# Reading an antibody interface on a HicA family toxin

The target is a type II toxin-antitoxin system HicA family toxin from Methylobacterium: MAAVTPAAAIDRARALLVAEGFVEVGQGTRGESFYFSLPGAEGQLRVANHPRTPRQRLKHPEVVASLVVAEPLSEAALRGRLSATLRDFRARRGQPTMAIKPPRQL

The starting antibody Fv is: VH: EVQLVQSGPEVKKPGASIKVSCRASGYTVGIHQVTWVRQAPGQGLEWMGWIGGFFELTNSAQKFQGRVTMTTDTSTSTAYMEVRSLRSDDTAVYYCARLGYGSPDSDASDYWGQGTLVTVSS VL: DIVMTQSPLSLPVTLGQPASISCRSSRGVVNSNGYTFLNWFQQRPGQSPRRLIHNASYRFSGVPDRFSGSGSRTDFTLKISRVEAEDVGVYYCMQYFNSPPTFGQGTKVEIK

The target site includes a helix carrying L16, A19 and E20, another carrying R79, L82, S83 and L86, strand residues V23, V25 and S37, and the P39–G40 loop. Antibody residues are marked VH or VL; unmarked residues are the target's. Numbering runs sequentially along each chain.

Every structure, gain, loss and tie here is computed rather than measured. Each candidate is compared with the parent, the best design so far.

## CDR-L3, CDR-H2 and CDR-L1

Problem 1. What does VL P101->L do in CDR-L3?

Solution. The candidate is predicted to bind far more tightly and becomes the parent. Proline only grazes G40, whereas leucine packs against P39. The longer nonpolar side chain probably supplies the reach needed to cover that proline ring.

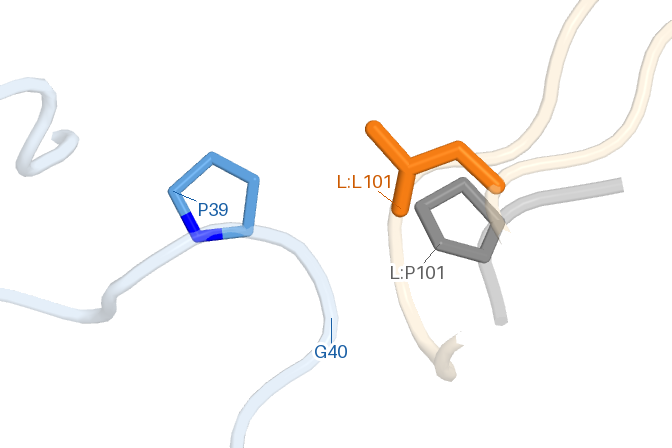
VL P101->L beside P39 and G40, with the old side chain gray, the new one orange and target residues blue. Throughout, dashed lines are the polar contacts of just the one model drawn; the description keeps to bonds found in a majority of the models.

Problem 2. How does VH F54->Y fare in CDR-H2?

Solution. It ties in silico, so the parent stays. Tyrosine adds hydrogen bonds to R79 and the R104 backbone and packs on the target's tail, but gives up phenylalanine's contact with L16. These changes may cancel.

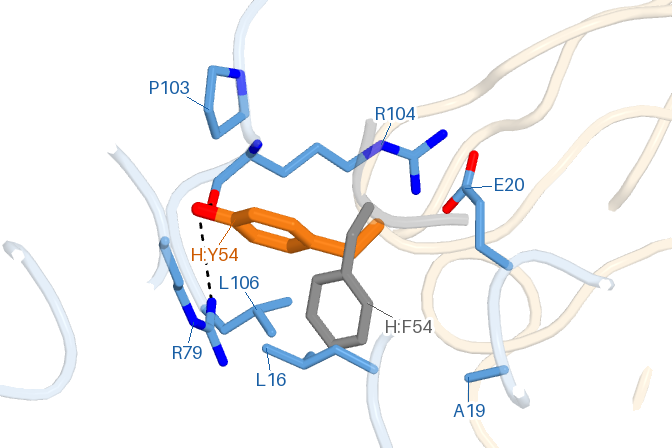
VH F54->Y with L16, E20, R79 and R104.

Problem 3. What follows from VH G52->D + VL N31->Y + VL S32->N + VL N98->E?

Solution. The candidate falls far behind in the prediction and is dropped. In the parent, VL S32 hydrogen-bonds to E62 and the other three barely reach the target. The candidate has no reliable pose. Aspartate near E20 could be repelled, but no single mutation can be blamed.

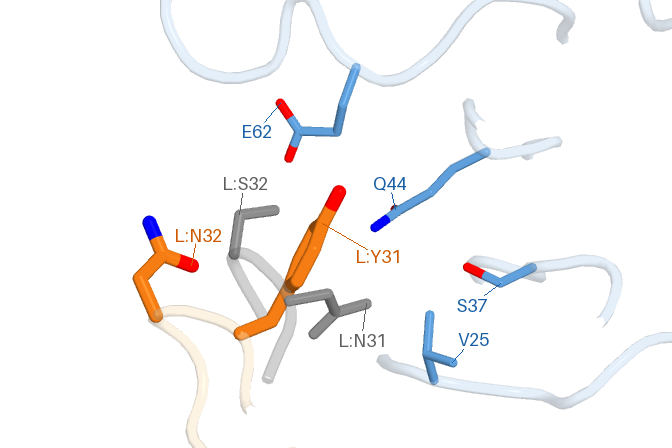
VL N31->Y + VL S32->N laid onto the parent's pose, with V25, S37, Q44 and E62.

Problem 4. How does VH F54->Y + VH F55->L + VH E56->G + VL N98->G compare?

Solution. The modelled interface improves, and all four mutations carry forward. The pose shifts: VH Y54 packs on L16, E20, L82 and L86 and hydrogen-bonds to S83, taking over much of VH F55's surface, while VH L55 still covers L86. VH G56 loses a contact with K101, VL G98 still only brushes G40, and VH G53 gains a backbone bond with A19. Since tyrosine alone is neutral, the gain appears to need one or more of the accompanying mutations.

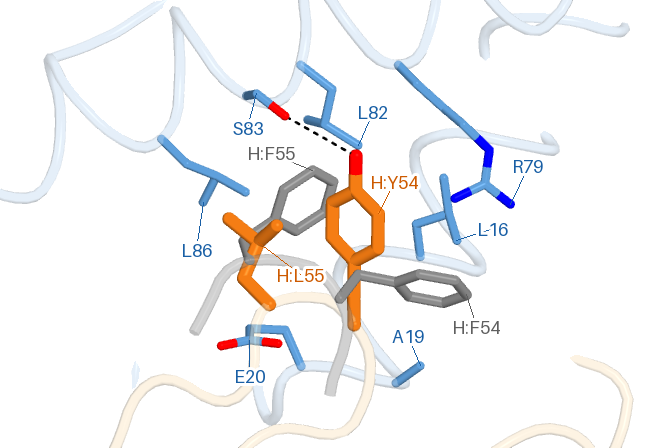
VH F54->Y + VH F55->L with L16, E20, L82, S83 and L86.

## Position 101 in CDR-H3 and CDR-L3

Problem 5. What is the effect of VH Y101->S in CDR-H3?

Solution. This candidate comes out ahead in the prediction and is the new parent. Tyrosine packs on V23, whereas serine touches V18. VL Y96 takes up V23 and VH W50 gains a hydrogen bond to the E20 backbone, although VH Y54 loses its bond to S83. Removing the bulky ring may let neighbouring residues settle closer.

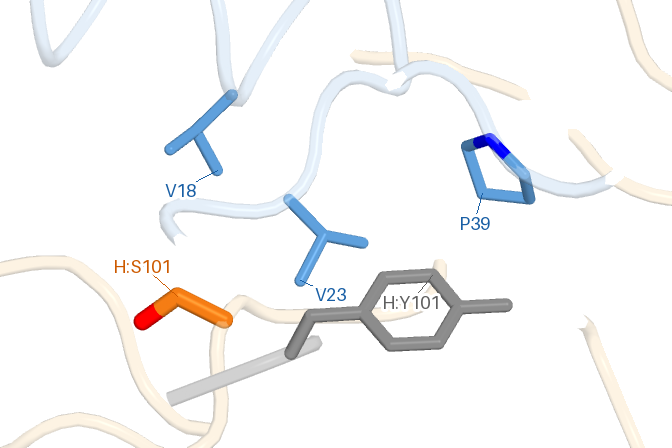
VH Y101->S with V18, V23 and P39.

Problem 6. What does VL L101->R do in CDR-L3?

Solution. Predicted binding is far weaker, and leucine stays. Arginine only skims G21 and P39, where leucine packs on P39, and VH W50 loses both its P39 packing and its E20 bond. A long, charged side chain seems poorly suited to this nonpolar contact.

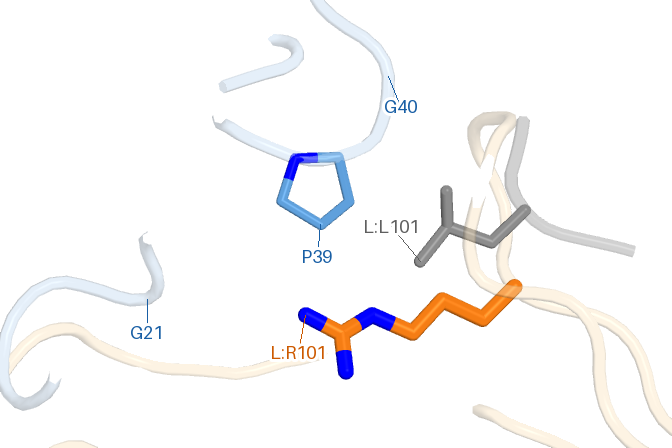
VL L101->R with G21, P39 and G40.

Problem 7. How does VL L101->I fare at the same position?

Solution. It underperforms by a wide margin in silico and is not kept. Isoleucine scarcely meets P39, and the VH W50 bond to E20 and VL Y96 packing on V23 disappear. It matches leucine in size but branches nearer the backbone, so shape apparently matters as well as hydrophobicity.

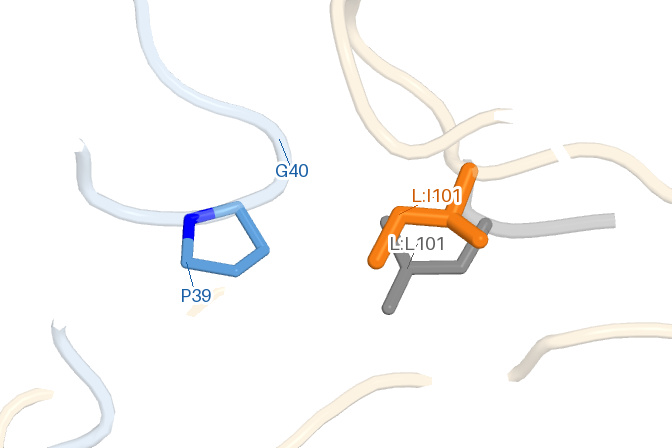
VL L101->I with P39 and G40.

## CDR-H2 and the surrounding loops

Problem 8. What comes of VH L57->I in CDR-H2?

Solution. The prediction is essentially unchanged, so the parent stands. Isoleucine retains leucine's backbone bond and packing with E20 and adds contact with R90, while VH G53 loses its E20 bond. This position seems to accept either branching pattern.

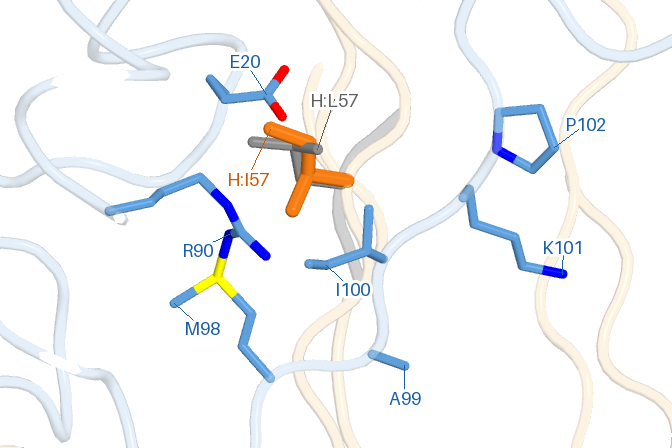
VH L57->I with E20 and R90.

Problem 9. How does VH L55->F + VH G56->R + VH D105->T + VL L101->F compare?

Solution. The candidate is inferior by the score and is set aside. VH F55 regains E20, L82 and S83, the VH R56 backbone bonds to E20, and VL F101 covers P39 and G40. VH T105 loses aspartate's faint contacts. Meanwhile, VH Y54 loses its E20 packing and its bond to the R79 backbone, and VH W50 loses its E20 bond. The adjacent rings may compete for space, though nothing isolates that cause.

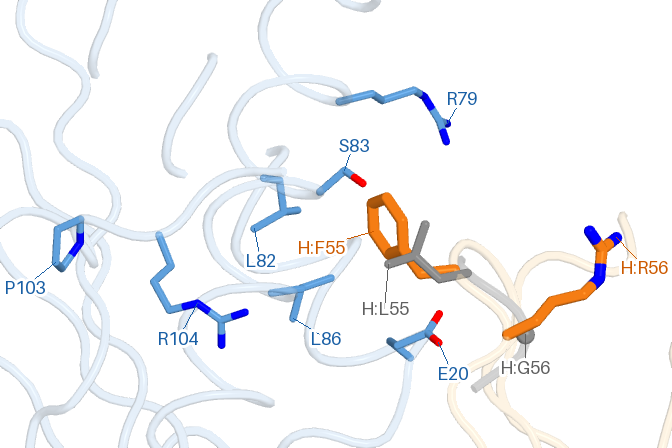
VH L55->F + VH G56->R with E20, R79, L82, S83 and L86.

Problem 10. What results from VH L55->F + VH D105->Y + VL Y35->F + VL F37->L?

Solution. The modelled interface deteriorates sharply, and the parent remains. VH F55 again spreads over the helices, VH Y105 lies along E24 to Q27, and VL F35 keeps V23 and V25. However, VL L37 loses phenylalanine's packing on V25 and S37, and VH W50 loses its E20 bond and P39 packing. The added aromatic contacts apparently fail to offset these losses.

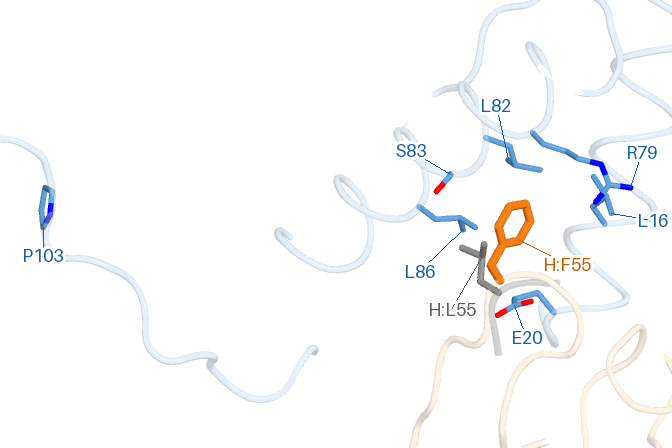
VH L55->F with L16, E20, L82, S83 and L86.

Problem 11. Where does VH G52->S + VH Y54->K + VH G56->N + VL S99->R land?

Solution. It lands far behind in the prediction and is discarded. In a shifted pose, VH S52 gains a hydrogen bond to E20, but VH K54 keeps only E20 packing from tyrosine's broad footprint. VH N56 barely reaches R90, and VL R99 loses serine's backbone bond with G40. Uncovering the helix leucines is one plausible cost among several.

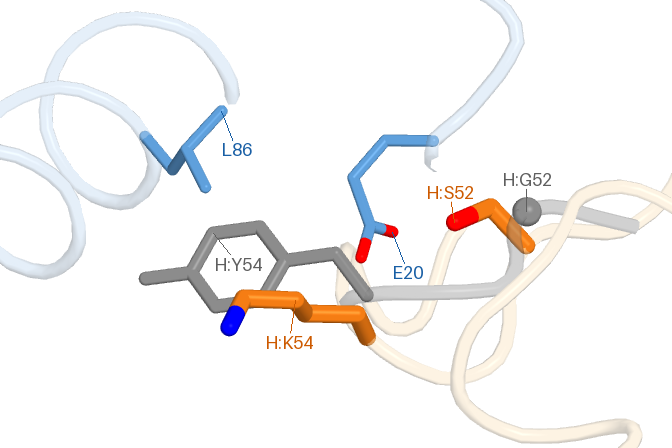
VH Y54->K + VH G52->S with E20 and L86, the parent laid onto the new pose.

## CDR-H2 along the target helices

Problem 12. What does VH G53->H do?

Solution. The candidate is predicted to bind more weakly, so glycine stays. Histidine keeps the backbone bond to E20 but loses the one with A19, and as the pose shifts VH W50 loses its E20 bond and P39 packing. Glycine's small size and flexibility probably allow the close backbone approach.

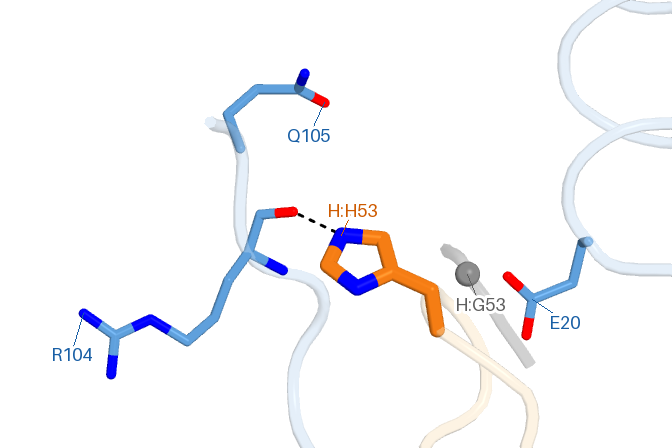
VH G53->H with E20, R104 and Q105, the parent laid onto the new pose.

Problem 13. How does VH Y54->L perform?

Solution. It is far inferior by the score, and tyrosine is retained. Leucine keeps the backbone bond to E20 and packs on L82, but loses packing on L16, E20, R79 and L86 and the bond to the R79 backbone. Spanning both helices seems to take a broad aromatic ring.

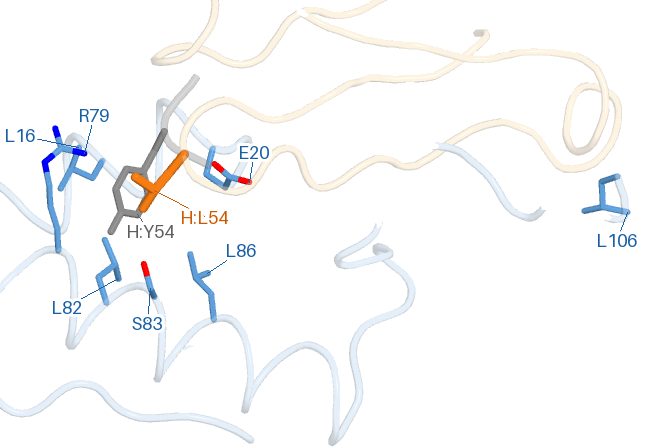
VH Y54->L with L16, E20, R79, L82 and L86.

Problem 14. What follows from VH G52->A + VH G53->S + VH Y54->Q + VL L101->E?

Solution. The candidate underperforms heavily in silico and is dropped. No dependable pose emerges, so its contacts cannot explain the result. It replaces two glycines beside A19 and E20, the ring spanning the helices and the leucine on P39; any of these could contribute.

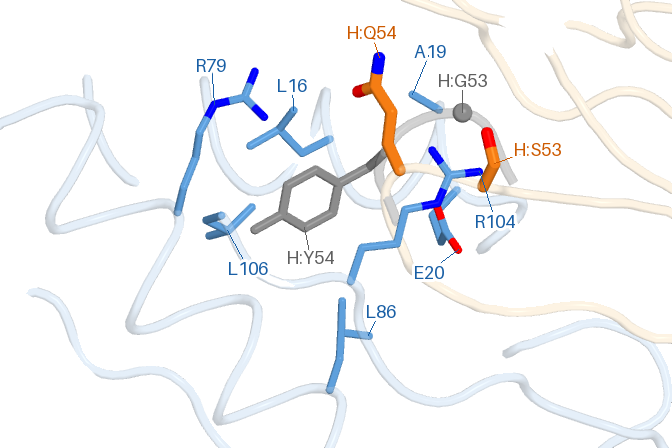
VH Y54->Q + VH G53->S laid onto the parent's pose, with L16, A19, E20, R79 and L86.

Problem 15. What is the effect of VH L57->T?

Solution. The two come out level in the prediction, and the parent is kept. Threonine preserves the backbone bond to E20 and swaps leucine's packing for a side-chain hydrogen bond to it. Alongside the isoleucine result, this suggests the backbone matters more here than the side chain.

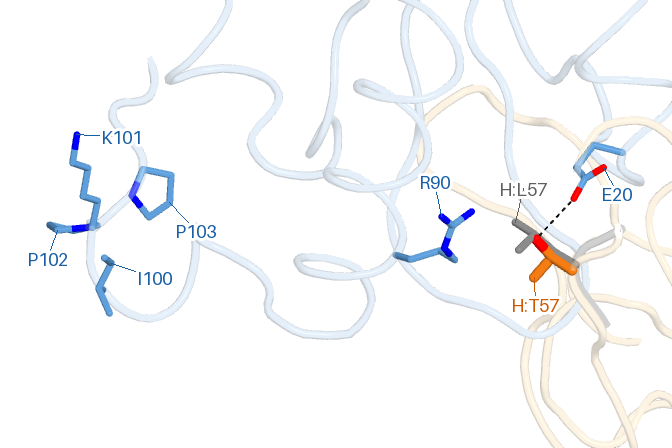
VH L57->T with E20, R90 and I100.

Problem 16. How does VH T58->E fare?

Solution. It is predicted to bind much more weakly and is not adopted. Threonine has no stable target contact, and glutamate merely brushes M98. Yet the pose shifts, costing VH W50 its E20 bond and P39 packing, and VH G53 its A19 bond. The local contacts do not explain why.

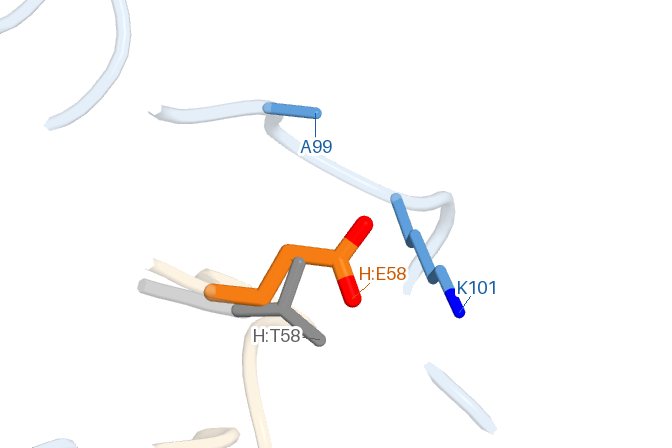
VH T58->E with A99 and K101.

## The whole interface

The best design is the candidate from Problem 5, carrying VH F54->Y + VH F55->L + VH E56->G + VH Y101->S + VL N98->G + VL P101->L. It far outperforms the start in silico, with a confidently modelled interface.

Its sequence is: VH: EVQLVQSGPEVKKPGASIKVSCRASGYTVGIHQVTWVRQAPGQGLEWMGWIGGYLGLTNSAQKFQGRVTMTTDTSTSTAYMEVRSLRSDDTAVYYCARLGSGSPDSDASDYWGQGTLVTVSS VL: DIVMTQSPLSLPVTLGQPASISCRSSRGVVNSNGYTFLNWFQQRPGQSPRRLIHNASYRFSGVPDRFSGSGSRTDFTLKISRVEAEDVGVYYCMQYFGSPLTFGQGTKVEIK

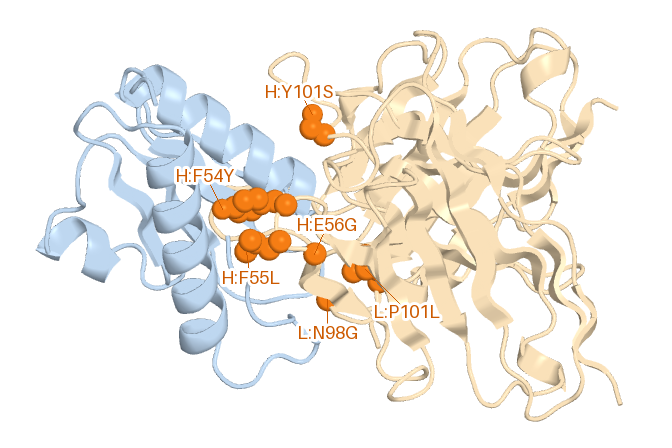
The final complex, with the target pale blue, the antibody pale orange and side chains that differ from the start as orange spheres.

The predictions favor a CDR-H2 backbone held close to A19 and E20, with glycine at VH 53 and an aromatic ring at VH 54 spanning L16, R79, L82 and L86. Leucine at VH 55 accompanies that ring, while VH 57 accepts leucine, isoleucine or threonine. VH W50 bridges the E20 backbone and P39, and its E20 bond is lost in every weaker single mutant.

On the other side of the site, the predictions favor leucine at VL 101 against P39 and a small serine at VH 101 beside V18. The best design also keeps VL Y35, VL F37 and VL Y96 over the strand and loop residues, though none is tested alone. The substitutions to avoid, by these calculations, are arginine or isoleucine at VL 101, histidine at VH 53, leucine at VH 54 and glutamate at VH 58.